# Nanobody substitutions against an FrmR-family regulator

The surface covered by the binder is largely helical, with arginine and lysine side chains set among glutamines, glycines and hydrophobic residues. It belongs to an FrmR-family DNA-binding transcriptional regulator from Actinomycetota, and the sequence studied may be a single domain of that protein.

Target sequence: MSGTTKGDLFLRLRRIEGQIRGISKMVEEDRYCPEILDQVSAATRALERVALAILDDHVSHCVVEAVKLGGEEQEAKLREASTAIARLVRT

Starting nanobody (VHH): QVQLVESGGGLVQSGDSLRLSCTASGRDFSNYDFGWYRQAPGKRRELVADINTLGDPLYADSVKGRFTISRDNTKDTVYLQMNSLKPEDTAVYYCNAWNFLTNKEYWGKGTQVTVSS

All structures and binding effects described here are computed predictions, and none is an experimental finding. Residues are numbered sequentially along each chain, without an antibody numbering scheme. Substitutions are always in the binder, and each round is compared with the current lead. That is initially the starting nanobody, which has no reliably modelled position on the target.

## Round 1: D33L + L58E + N103R

With D33L + L58E + N103R, predicted binding goes down. The substitutions remove a charge from CDR1 and add charges to CDR2 and CDR3. Neither design docks convincingly, so the comparison is uncertain and contacts cannot explain it.

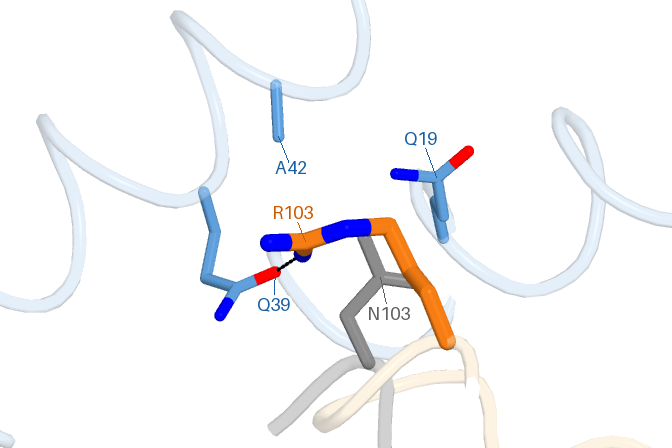
N103R near target Q19, Q39 and A42, with the old side chain gray, the new one orange and target residues blue. Throughout, dashed lines are the polar contacts of just the one model drawn; the text counts only contacts that most of the models share.

## Round 2: W98L + F100Y + E105D

The W98L + F100Y + E105D variant is predicted to bind more weakly. Within CDR3, it trades an indole for an aliphatic group, adds a hydroxyl and shortens an acid. Again neither placement is dependable, and the starting design remains the current lead.

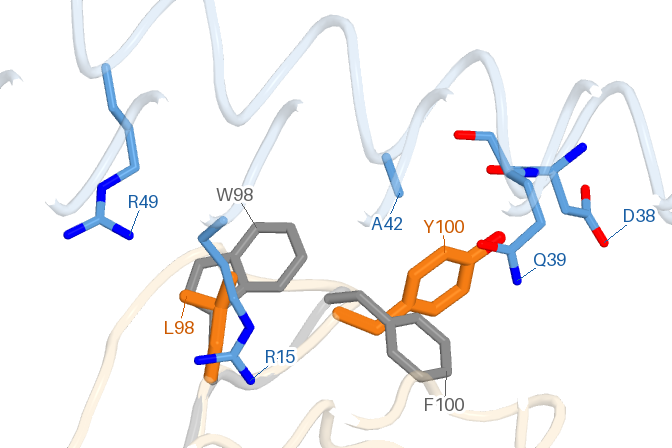
F100Y and W98L near target R15, Q39 and A42, with the two designs superimposed.

## Round 3: N96W + F100N

N96W + F100N raises predicted affinity and becomes the current lead. A credible pose now emerges, in which binder W96 rests against target R15 and binder N100 against target G18. Tryptophan offers a broad face to an arginine, while asparagine may fit the helix at a glycine better than phenylalanine does. The contributions of these CDR3 substitutions cannot be separated.

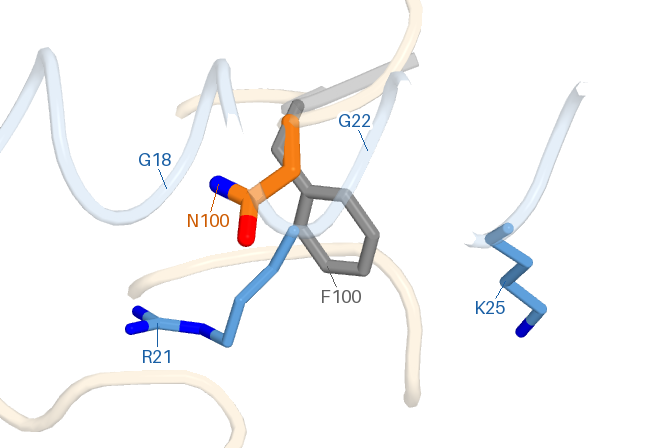
F100N beside target G18, R21, G22 and K25.

## Round 4: D50Q

Introduced into the current lead, D50Q impairs predicted binding. Binder D50, in CDR2, lies against target R14 and forms salt bridges with R14 and R15, whereas the glutamine variant has no reliable pose. This single substitution suggests that a neutral amide cannot replace the carboxylate beside these arginines.

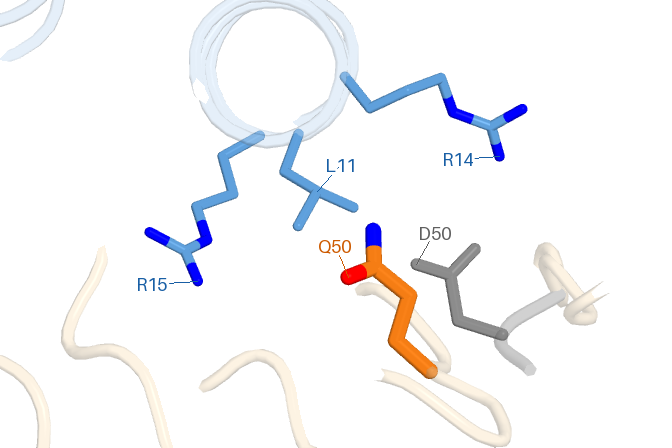
D50Q beside target L11, R14 and R15.

## Round 5: L58D + W98E + N100S

Next to the current lead, L58D + W98E + N100S is predicted to bind far worse. In the lead, binder L58 touches target F10 and R14, W98 touches R15, and N100 touches G18. The variant cannot be placed with confidence. Acids might seem suited to a basic surface, but here they replace large nonpolar side chains, and the lost packing plausibly matters more.

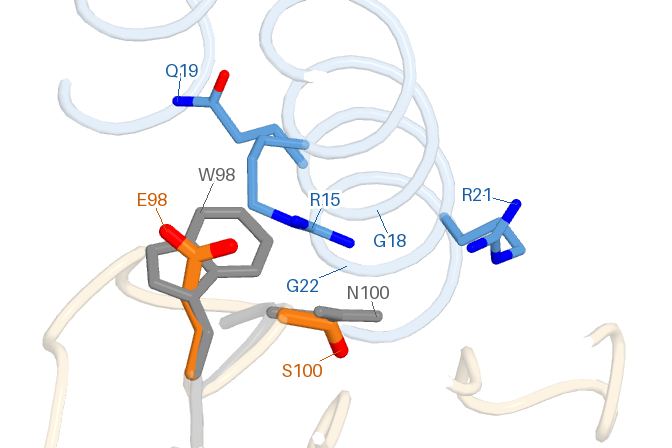
N100S and W98E near target R15, G18 and Q19, with the two designs superimposed.

## Round 6: N31Q + I51T

With N31Q + I51T, predicted binding falls sharply and the pose becomes uncertain. Binder N31, in CDR1, hydrogen-bonds to target K25 in the lead, while I51 only grazes R14. The longer amide may miss the lysine, or threonine may support CDR2 less well than isoleucine.

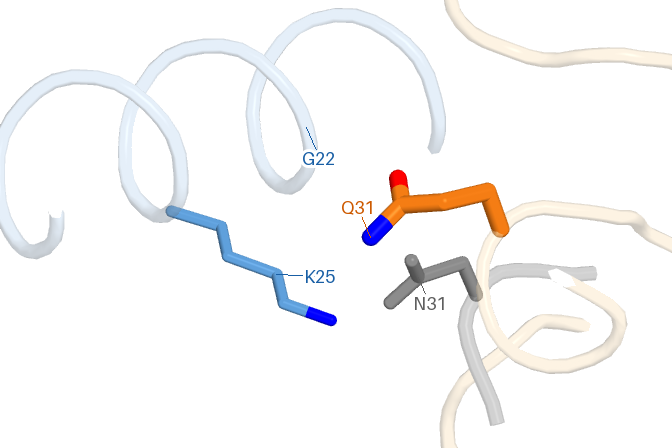
N31Q beside target G22 and K25.

## Round 7: S30Y + N52Q + N103L

The S30Y + N52Q + N103L variant is expected to bind much more weakly, and it has no trustworthy pose. In the lead, binder S30 brushes target K25, N52 lies against R14, and N103 hydrogen-bonds to Q19 and Q39. A leucine side chain cannot form such bonds, although the added bulk at positions 30 and 52 could also be responsible.

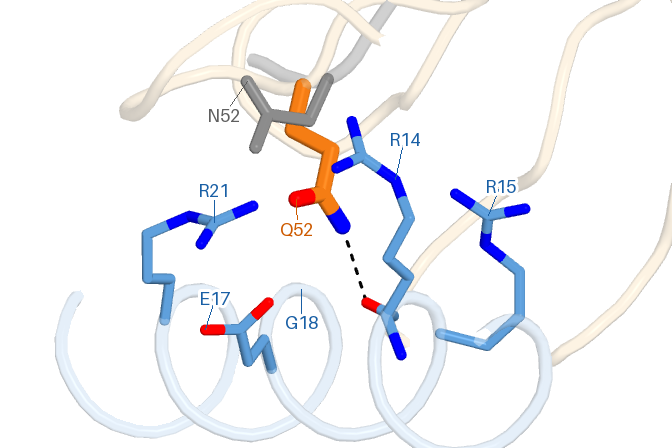
N52Q among target R14, R15, E17, G18 and R21.

## Round 8: N31D + N52D + L58V

N31D + N52D + L58V increases predicted affinity, and all three are carried forward. At binder position 31, the hydrogen bond to target K25 becomes a salt bridge. Binder D52 keeps its packing on target R14 and adds a salt bridge to it, while V58 retains the contacts with F10 and R14. Elsewhere, binder D56 pairs with R14 and L101 meets K25. Aspartate adds charge with little change of shape, which probably suits these basic partners, though no substitution is tested alone.

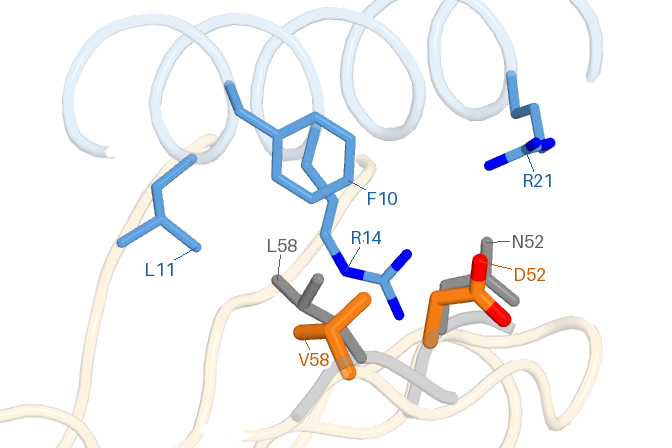
L58V and N52D near target F10, L11, R14 and R21.

## Round 9: N103S

Placed in the current lead, N103S boosts predicted binding and is retained. Like asparagine, serine at this CDR3 position hydrogen-bonds to target Q19 and Q39 and lies against Q19. The contacts therefore do not explain the gain, although the smaller polar group may fit more easily.

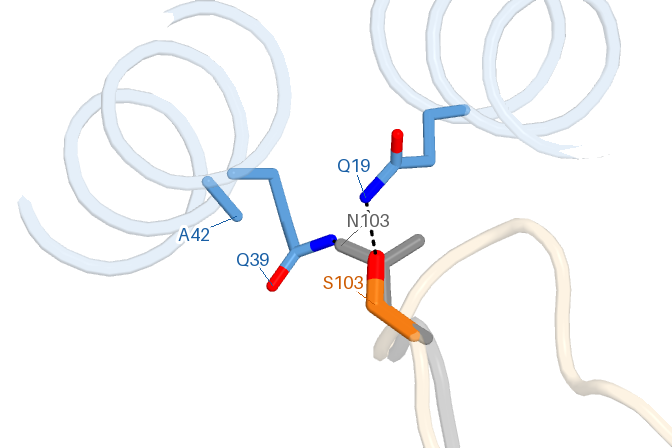
N103S beside target Q19, Q39 and A42.

## Round 10: D33Y + D52R

Relative to the current lead, D33Y + D52R is predicted to bind far worse. The substitutions remove the salt bridges from binder D33 to target R15 and from D52 to R14, and no convincing pose remains. Bulkier side chains, one of them positive, are probably a poor match for these arginines.

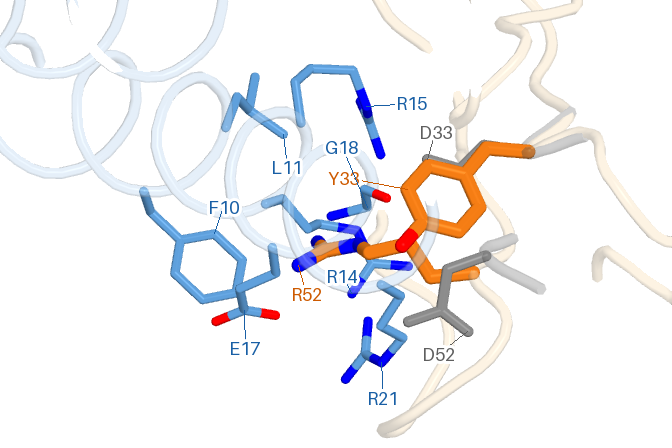
D52R and D33Y near target R14, R15 and E17, with the two designs superimposed.

## Round 11: D56R

With D56R, predicted binding goes up, and the variant becomes the current lead. Binder position 56, in CDR2, gives up its salt bridge to target R14 but keeps its backbone hydrogen bond there. The arginine lies along R14 and forms a salt bridge with target E17, despite the nearby positive charges of R14 and R21.

Neighbouring contacts also rearrange. Binder D50 loses its salt bridge to R14, D52 and V58 stop packing on R14, and D52 now sits near the like-charged E17. Meanwhile, D50 and V58 gain contact with target L11. The E17 pairing and the new packing apparently outweigh these costs.

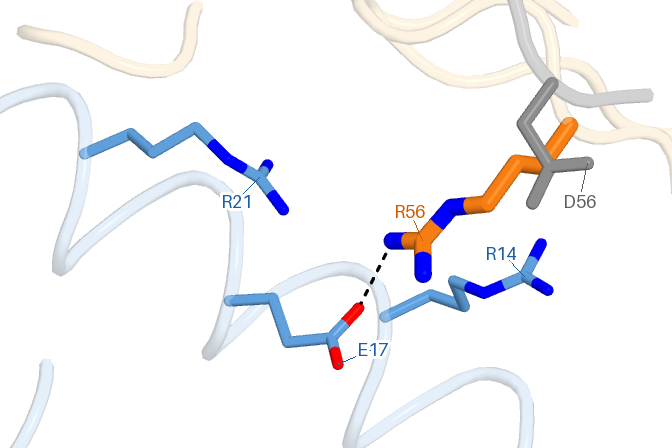
D56R beside target R14, E17 and R21.

## Round 12: N100G + L101M

The N100G + L101M variant is predicted to bind much more weakly. Glycine only skims target G18 and its neighbours, whereas binder N100 packs against G18. Methionine keeps the contacts of binder L101 with target G22 and K25, but loses M26 and the backbone hydrogen bond to Q39. Binder V58 also leaves target L11. A more flexible, less closely fitted CDR3 is a plausible cause.

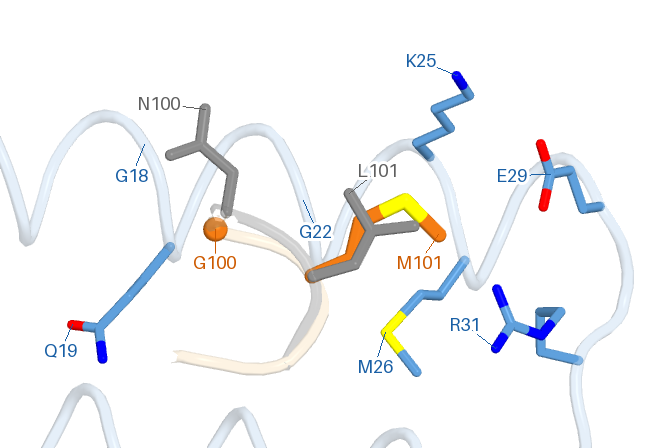
L101M and N100G near target G18, G22, K25 and M26.

## Round 13: D50S + L101W

D50S + L101W greatly lowers predicted affinity and leaves the pose unresolved. Serine cannot maintain the salt bridge from binder D50 to target R15, and tryptophan may be too large for the leucine's place against target G22, K25 and M26. Either could account for the loss, and the first agrees with the D50Q result.

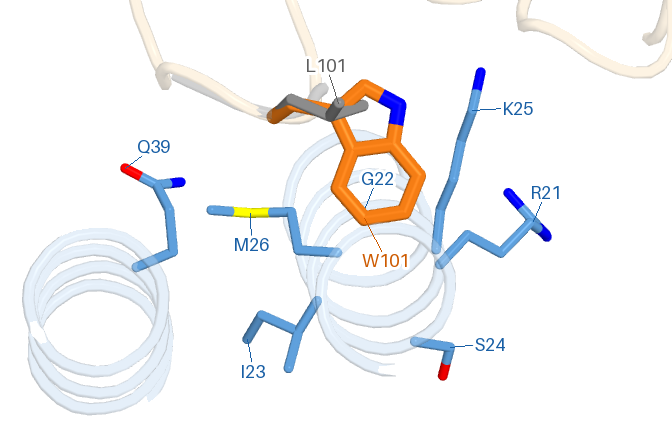
L101W near target G22, K25, M26 and Q39, with the two designs superimposed.

## Round 14: P57D

Introduced into the current lead, P57D leaves predicted binding about the same and is not adopted. Binder P57, in CDR2, makes only glancing contact with target R14, and aspartate finds no consistent partner. Binder R56 loses its backbone hydrogen bond to R14, apparently at little net cost.

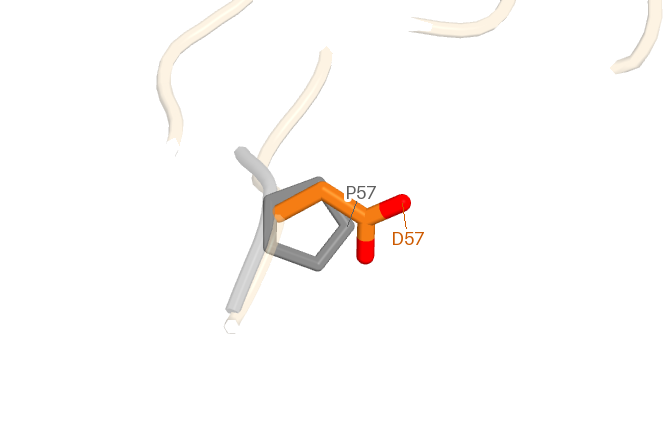
P57D, with no target residue close enough to be drawn.

## Round 15: S103R

Next to the current lead, S103R is predicted to bind far worse. Arginine touches target Q19 but loses the serine's hydrogen bonds to Q19 and Q39. The pose shifts, taking binder W98 off Q19 and costing L101 its K25 contact and its backbone bond to Q39. The long, charged side chain appears to displace CDR3.

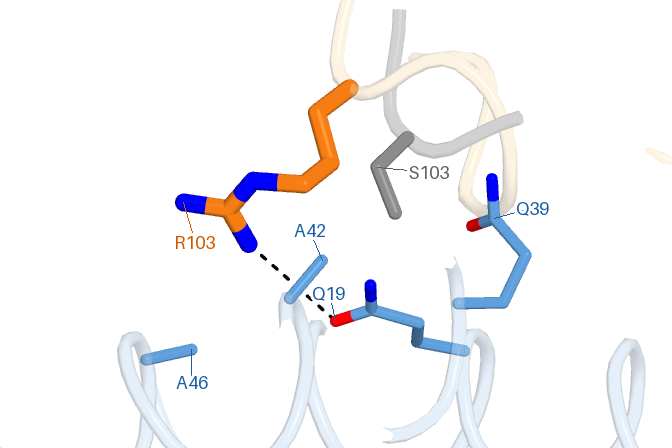
S103R beside target Q19, Q39, A42 and A46.

## Round 16: D33A + N100Y

With D33A + N100Y, predicted binding drops steeply and the binder has no reliable placement. Alanine removes the salt bridge from binder D33 to target R15, while tyrosine puts a large ring where N100 meets target G18. Both lost charge pairing and crowding are plausible causes.

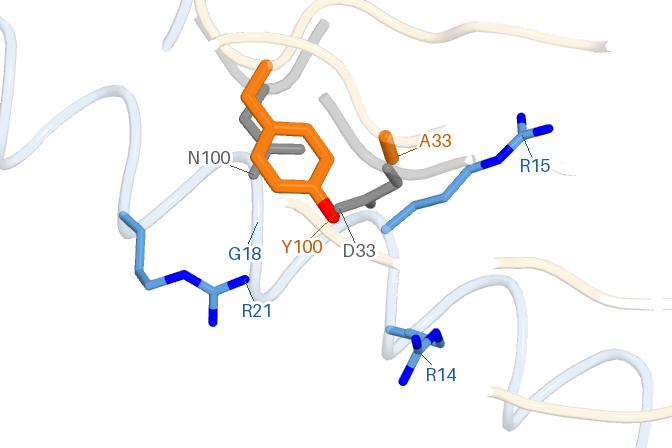
N100Y and D33A near target R14, R15, G18 and R21.

## The resulting design and what the target favors

The best design is the lead from round 11, carrying N31D + N52D + D56R + L58V + N96W + F100N + N103S. It is predicted to bind far better than the starting nanobody, with moderate confidence in the modelled interface.

Final sequence: QVQLVESGGGLVQSGDSLRLSCTASGRDFSDYDFGWYRQAPGKRRELVADIDTLGRPVYADSVKGRFTISRDNTKDTVYLQMNSLKPEDTAVYYCWAWNNLTSKEYWGKGTQVTVSS

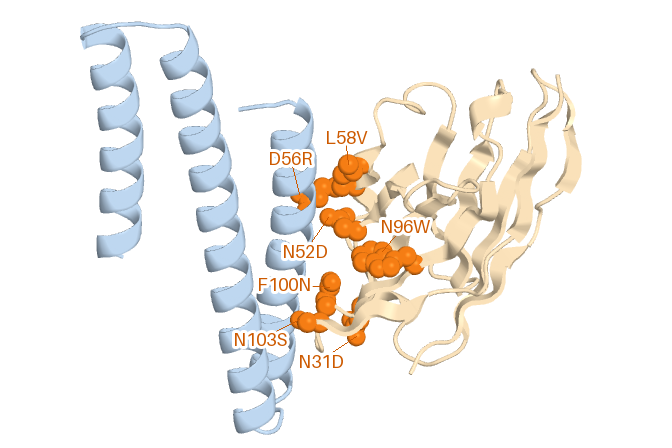
The whole final complex, with the target pale blue, the binder pale orange and side chains that differ from the start shown as orange spheres.

The predictions favor charges matched to particular partners. Target R15 is held by binder aspartates at 33 and 50 and tryptophans at 96 and 98, while target K25 pairs with an aspartate at 31. At position 56, arginine is preferred to aspartate, probably because it reaches target E17. The value of binder D52 is less clear, since it ends up near that same glutamate.

Nonpolar side chains cover the remainder: binder V58 on target F10 and L11, framework L47 on L11, L54 on R21, and L101 on G22, K25 and M26. Compact polar residues are favored in CDR3, with asparagine at 100 against target G18 and serine at 103 bonding to Q19 and Q39.

The clearest changes to avoid, each tested alone, are replacing binder D50 with a neutral amide and placing arginine at 103. Combined substitutions also argue, less directly, against removing the acid at 33, putting acids at 58 or 98, using glycine or an aromatic ring at 100, and exchanging the leucine at 101 for methionine or tryptophan.